# Designing a nanobody against a winged helix DNA-binding protein

The target was a winged helix DNA-binding protein from Comamonadaceae.

Target sequence: MTDSRDPAFRHLIASQINAASSALRRSQALRLRREFDLSEVEWRTILLIEFMQPVRLRDVAAESAADKAQISRIVTALVKRGLIVRQEYASDARSAFLSLSTSGKDLAARLSQLAAQYEAELRTELGQAGAELLLRTLAVVRDKAMHSALAEERLGATARR

Starting nanobody, numbered sequentially along the chain: QVQLVESGGGLVQAGGSLRLSCAASGRTYSIGIMGWFRQAPGKEREIVGAINLVNGFLYYADSVRGRVTISRDYAQNTVYLQMNSLKPEDTAVYYCAAQDLRFAGNAQDIEKYQYWGQGTQVTVSS

Folding the sequences together gives this model.
């Protein structure tokens, strides 16, 4: 019978995916704090504004994983740091749109370069064939998990009725 | 070199739905942003929406927000535009476009899209 402390049990595919994901996020967070004095949610907000700009706060919040109050506080702090600017468009004086300042654009470019560096390092370690296989097999895992989740939602809804 | 091919266009009744596909080939690892644009007769080409392939961020134009969804099939280098509740004013040629990863940043900056498909016609009738 399988011992619950069996090393093979600890090497489940799902456990290894979760461990790899956590390690990647931790190394990135440490680098962002050391080099840029930014939290993960802060740099994600900067990049989201870069992508969507000119953009209203409510639309940034809607696309973010963080709640609206948290996004509002982060945006206010980033405006004070000179990384984000608020502007009004002539057609709607009550609407304020967010954009990156010149300093914010420079920072976003450096963050994008760091992301590209991390990707290149991973691809070097994996090799081209290895990286392509990993991406394909992760897609299979993701698709299976999404299908299973939808099936569980349907079964849960049916059981409650 | 990156090549983009749209498919899925056609004639649809108002209120209907349509899914467009954009298949990318060539040096697809160099793509940072995939965008959907449309051009109605006599109008300028306008963004419909975009996805940042690095981080998954989504952008939708106000004119279609709530009625369209962009998704991707990572394994097949394909991005989809699902359009629902279609209106006659959605009639246009729809283009898939991409920004190179090295220059990608703002979804709305049409001048940063270096690669374009040939377009697919969507016609919404009353």

All structures and changes in binding described here were computed, not measured, and reflect how a predictive model rated each variant's interface.

## Round 1: N52→F and A107→E

With N52→F in CDR2 and A107→E in CDR3, the nanobody was predicted to bind far worse than the starting design. Both original residues had rested against target F51, and A107 also shared a backbone hydrogen bond with it. The variant had no reliable pose. Added bulk or charge beside F51 may have been responsible, and the starting design remained the incumbent.

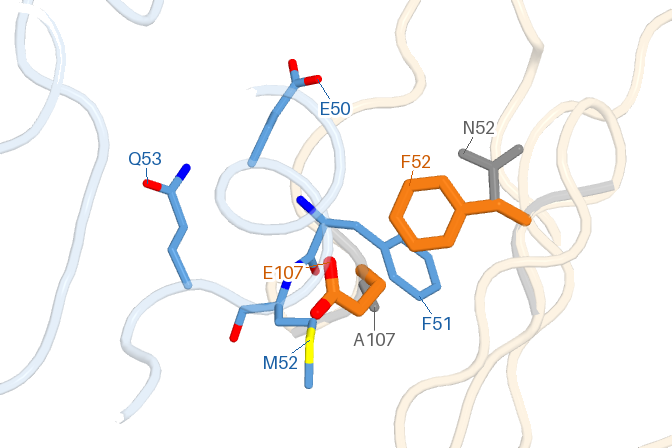
N52→F and A107→E overlaid on the earlier pose near target E50, F51, M52 and Q53, with old side chains gray, new ones orange and target residues blue. Throughout, dashed lines are the polar contacts of just the one model drawn; the description keeps to bonds found in a majority of the models.

## Round 2: L58→T and G105→E

Pairing L58→T in CDR2 with G105→E in CDR3 ranked worse. T58 kept the backbone hydrogen bond to target E63 and added another through its side chain. However, where G105 had only grazed target E50 and F51, E105 pressed a negative charge against E50. Repulsion plausibly outweighed the new bond, and neither change was kept.

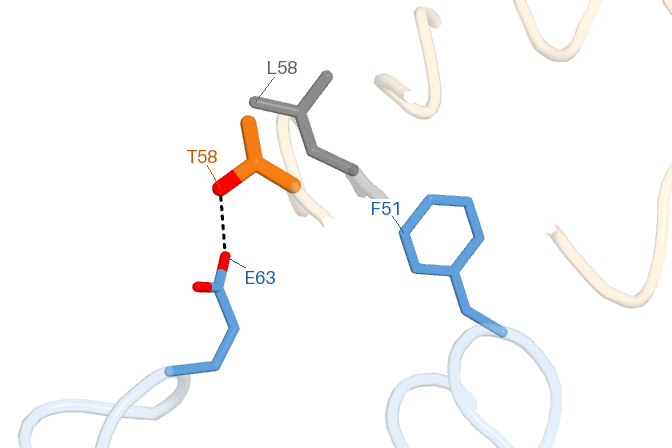
L58→T beside target F51 and E63.

## Round 3: F57→Y and N106→P

F57→Y in CDR2 and N106→P in CDR3 were together predicted to be neutral. F57 had lain against target R44, L47, L48 and F51; tyrosine gave up R44 and L47 but reached E63. Proline touched target Q53 without the hydrogen bond N106 had made to its backbone. New CDR3 contacts with target S112 and A116 may have compensated. The incumbent stayed.

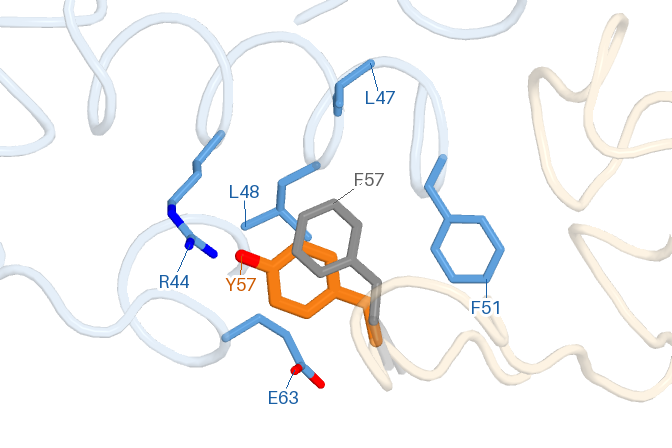
F57→Y among target R44, L47, L48, F51 and E63.

## Round 4: N52→R and F57→L

The ranking hardly moved with N52→R and F57→L. R52 retained contact with target F51, formed a salt bridge with E50 and hydrogen-bonded to the backbone of L47. L57 lost target R44 and L47 while gaining E63, and binder L58 lost its backbone bond to E63. Gains and losses apparently cancelled, so the incumbent stood.

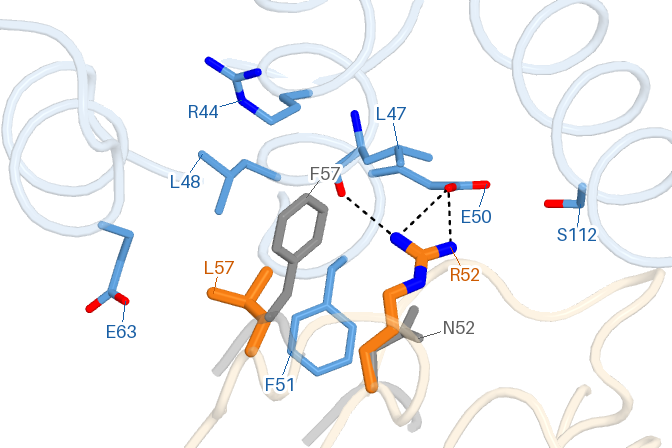
N52→R and F57→L with target R44, L47, L48, E50, F51, E63 and S112.

## Round 5: F57→W and N106→S

A variant carrying F57→W and N106→S was predicted to bind better. Tryptophan left target R44 but spanned L47, L48, F51 and E63, and its broad ring seemed well suited to this largely greasy surface. S106 preserved the hydrogen bond to the backbone of target Q53 and added a backbone-to-backbone bond with E50. Either change could have helped, and both entered the new incumbent.

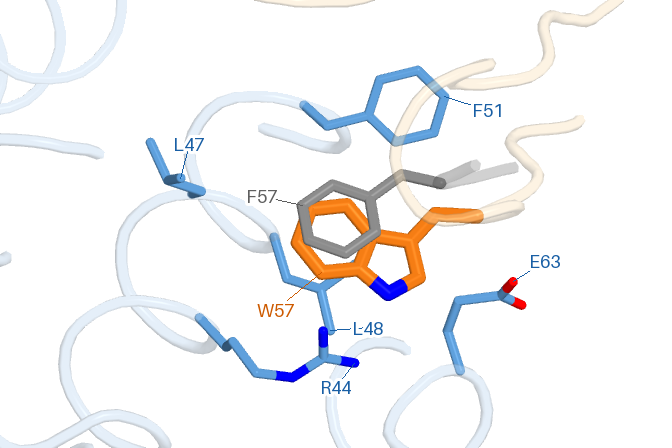
F57→W with target R44, L47, L48, F51 and E63.

## Round 6: N55→D and L58→Y

The CDR2 changes N55→D and L58→Y were predicted to be harmless, though no improvement. N55 had lacked a steady partner, whereas D55 formed a salt bridge with target R44. Exposed salt bridges often gain little, because both charges must shed water. Y58 held target E63 through its backbone, just as leucine had. Neither change was adopted.

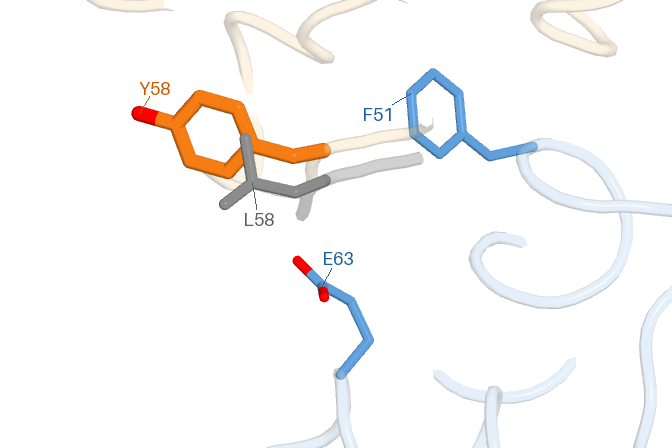
L58→Y next to target F51 and E63.

## Round 7: A104→E and S106→T

Changing CDR3 with A104→E and S106→T was predicted to be deleterious. A104 had only brushed target E50 and S112, but glutamate brought a like charge close to E50, recalling round 2. T106 still hydrogen-bonded to target E50 and Q53, though in a different arrangement. Binder Y29 also lost target R123, and binder A50 lost F51. Repulsion was a likely contributor, and the pair was dropped.

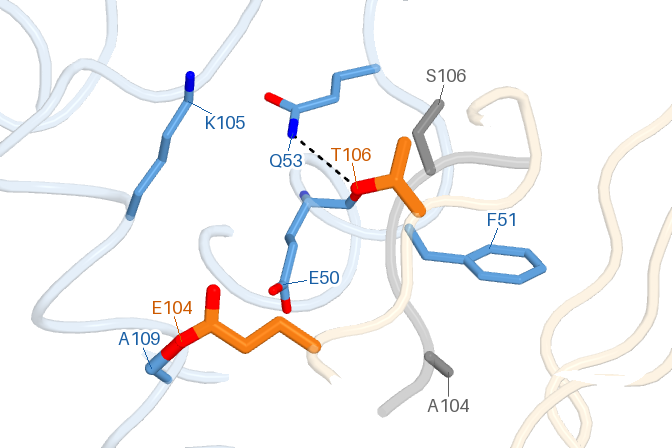
A104→E and S106→T near target E50, F51, Q53, K105 and A109.

## Round 8: Y29→R and N52→E

Y29→R in CDR1, combined with N52→E, ranked far worse. Y29 had leaned on target R123 and N52 on target F51, but the variant could not be placed with confidence. Arginine might have been repelled by R123, and glutamate might have suited neither aromatic F51 nor acidic E50 beside it. Without a pose these remained guesses, and the incumbent held.

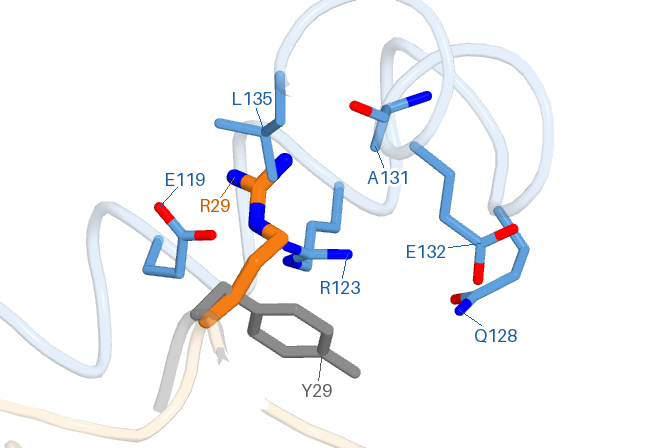
Y29→R superimposed on the earlier pose, with target E119, R123, Q128, A131, E132 and L135.

## Round 9: N52→F and S106→F

Predicted binding was far worse with N52→F and S106→F. Again no dependable pose emerged to replace N52's contact with target F51 and S106's bonds to the backbone of E50 and Q53. Phenylalanine at binder position 52 was shared with round 1, making it a suspect, although a large ring at 106 could also have crowded the site. Both were discarded.

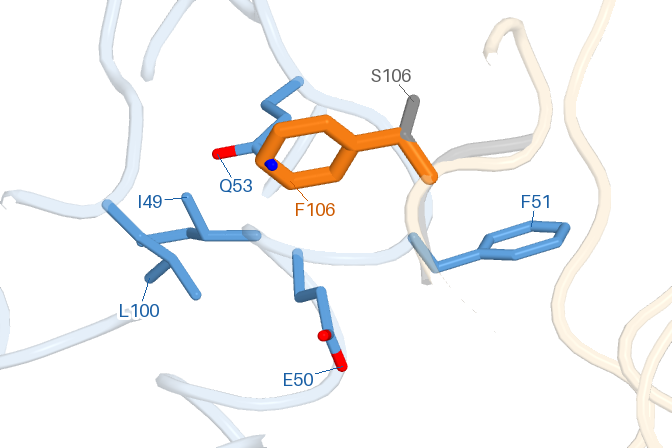
S106→F laid onto the earlier pose, near target I49, E50, F51, Q53 and L100.

## Round 10: N52→H and G56→D

In CDR2, N52→H and G56→D were jointly predicted to be beneficial. Histidine maintained the contact with target F51, offering a ring smaller and more polar than phenylalanine's. G56 had scarcely reached target E63, whereas D56 formed a salt bridge with target R142. That bridge was the clearest structural gain, although binder R72 also came near the like-charged R142. This variant became the incumbent.

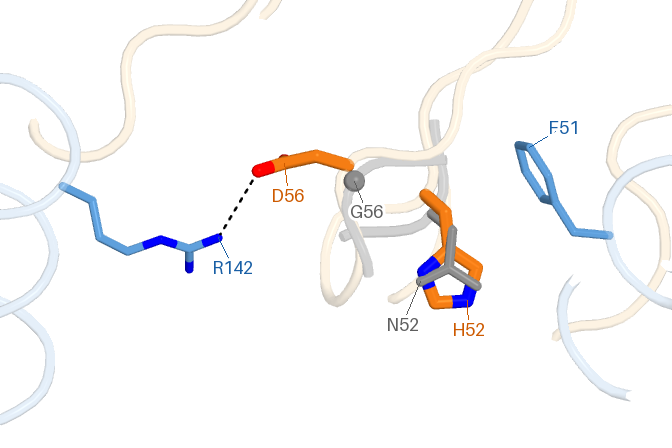
N52→H and G56→D with target F51 and R142.

## Round 11: D56→G and G105→N

The reversion D56→G, together with G105→N, was predicted to bind far worse. The salt bridge to target R142 disappeared, as did the contacts of binder Y29 with target R123 and binder Y74 with target A139. N105 lay against target E50 and made a backbone bond with F51, closer engagement than glycine's. The result suggested that D56 mattered, though N105 could have shared the blame. The incumbent was retained.

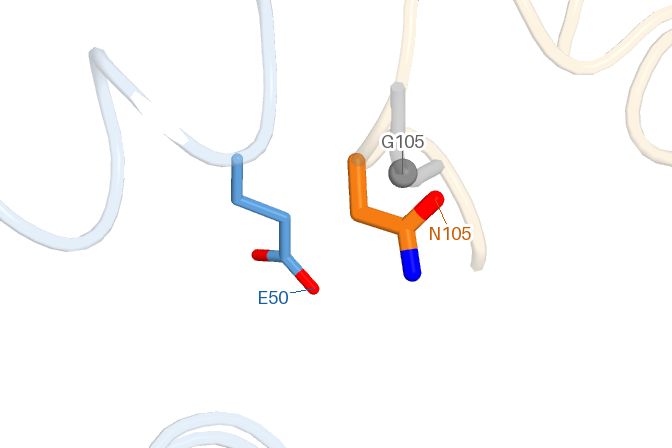
G105→N beside target E50, with the old binder laid onto the new pose.

## Round 12: H52→M and W57→L

Replacing rings with flexible side chains through H52→M and W57→L ranked worse. M52 still touched target F51. L57 kept target L48, F51 and E63 but lost L47, and binder L58 lost its backbone bond to E63, as it had alongside L57 in round 4. Leucine probably covered this surface less well than tryptophan. Neither change survived.

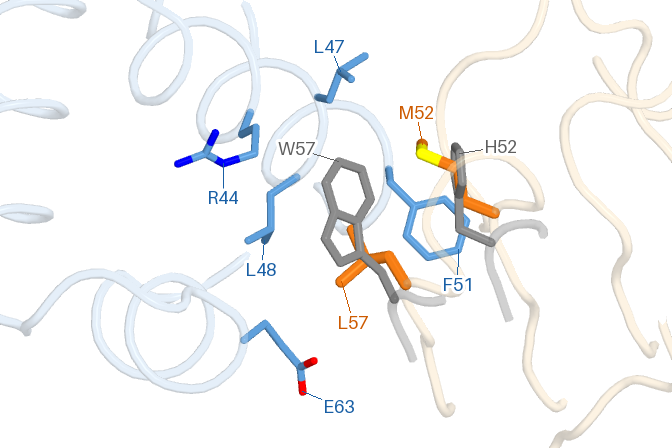
H52→M and W57→L among target R44, L47, L48, F51 and E63.

## Round 13: H52→N and A107→T

H52→N and A107→T were predicted to be harmful as a pair. Asparagine touched target F51 as histidine had. T107 preserved alanine's contact and backbone bond with F51 and even added a hydrogen bond, while further contacts appeared elsewhere. The contacts therefore did not explain the decline, and the incumbent kept H52 and A107.

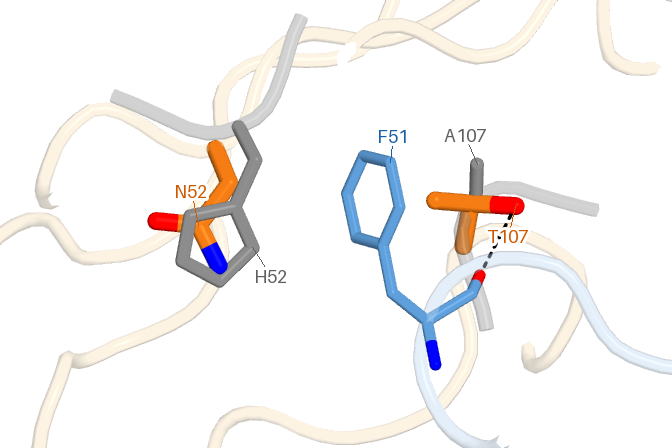
H52→N and A107→T around target F51.

## Round 14: W57→A and R102→N

Worse binding was predicted for W57→A with the CDR3 change R102→N. Alanine reached only target F51, abandoning L47, L48 and E63. Binder position 102 was peripheral before and after, merely skimming the target around S112. Loss of the tryptophan's broad contact was the likelier cause, and the variant was set aside.

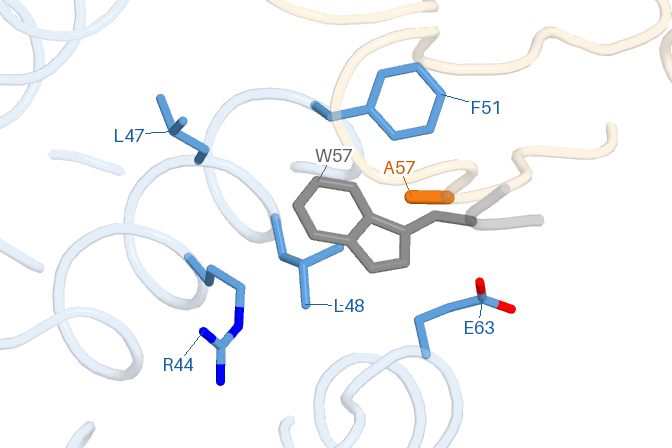
W57→A facing target R44, L47, L48, F51 and E63.

## Round 15: Y59→W and G105→R

Y59→W in CDR2 and G105→R ranked about level with the incumbent. W59 extended tyrosine's contact with target F51 to M52. Unlike glycine, R105 formed a salt bridge with target E50. Meanwhile, binder S106 lost its bond to target Q53 and binder Y29 lost R123, perhaps offsetting those gains. Nothing was carried forward.

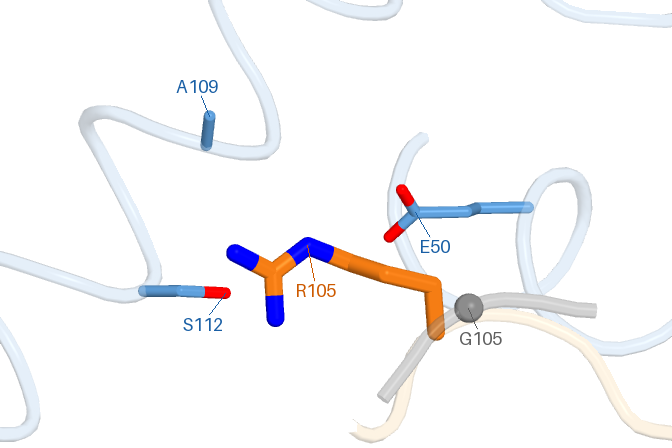
G105→R near target E50, A109 and S112.

## Round 16: N55→F and A104→L

Introducing N55→F and A104→L was predicted to be helpful. In the incumbent, N55 had hydrogen-bonded to target R44; phenylalanine instead nestled against W43, R44 and L47, extending the hydrophobic contact beside binder W57. W57 itself gained target R44, and binder L101 and R102 met target A116. L104, like alanine, made only glancing contact, so F55 seemed the likelier contributor. Both joined the incumbent.

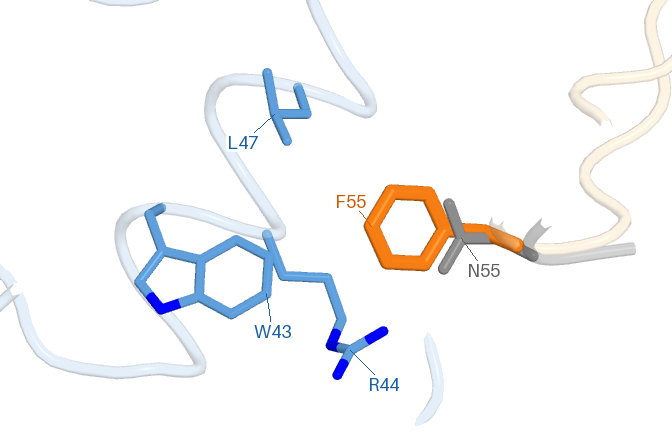
N55→F against target W43, R44 and L47.

## Round 17: I33→Q and L58→N

I33→Q in CDR1 and L58→N were predicted to be neutral. Glutamine touched target F51 as isoleucine had, and N58 retained the backbone bond to target E63. Because that bond used the binder's main chain, its side chain apparently mattered little. The incumbent was unchanged.

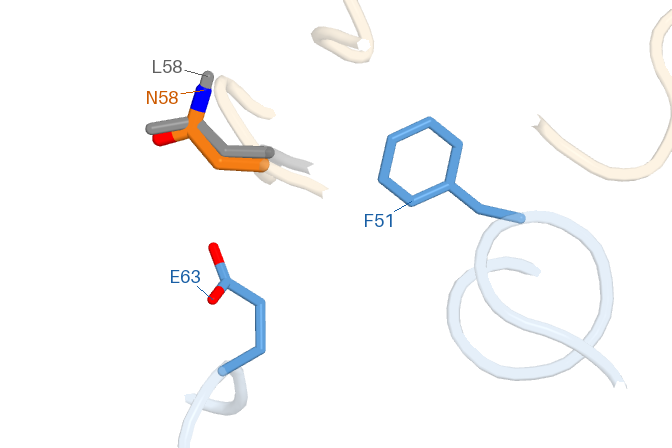
L58→N beside target F51 and E63.

## The final design

The best design was the round 16 incumbent, which had a confidently modelled interface and ranked far better than the start. It carried N52→H, N55→F, G56→D, F57→W, A104→L and N106→S.

Final sequence: QVQLVESGGGLVQAGGSLRLSCAASGRTYSIGIMGWFRQAPGKEREIVGAIHLVFDWLYYADSVRGRVTISRDYAQNTVYLQMNSLKPEDTAVYYCAAQDLRFLGSAQDIEKYQYWGQGTQVTVSS

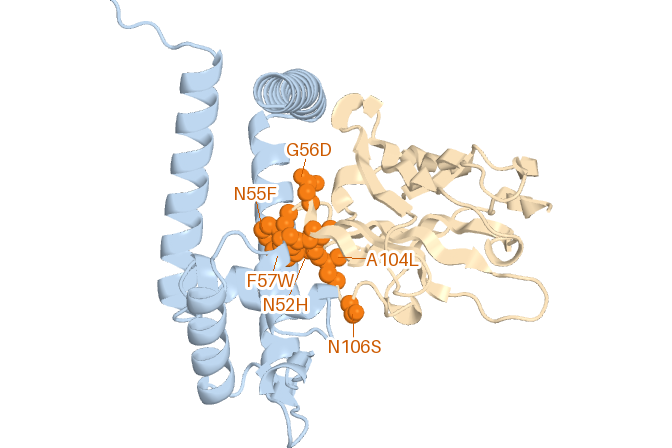
The final complex, with the target pale blue, the binder pale orange and side chains that differ from the start as orange spheres.

## What this target wants from a binder

Changes always came in pairs, so single-residue preferences were inferences. The predictions favored surrounding target F51, which binder I33, A50, H52, W57, Y59 and A107 all contacted. They also favored large aromatics over the neighboring patch, with binder W57 on target L47 and L48 and binder F55 on W43, R44 and L47.

At binder position 52, histidine fared best, and arginine was tolerated. The predictions favored small residues at 106 and 107, where serine and alanine bonded to the target backbone at Q53 and F51. Binder position 58 supplied a backbone bond to target E63 and accepted varied side chains. Aspartate appeared preferable to glycine at binder position 56, although its bridge to target R142 was not among the final model's contacts.

The predictions disfavored glutamate at binder positions 104 and 105 near target E50, shrinking W57, and every variant with phenylalanine or glutamate at 52. Extra hydrogen bonds or salt bridges did not by themselves ensure better predicted binding.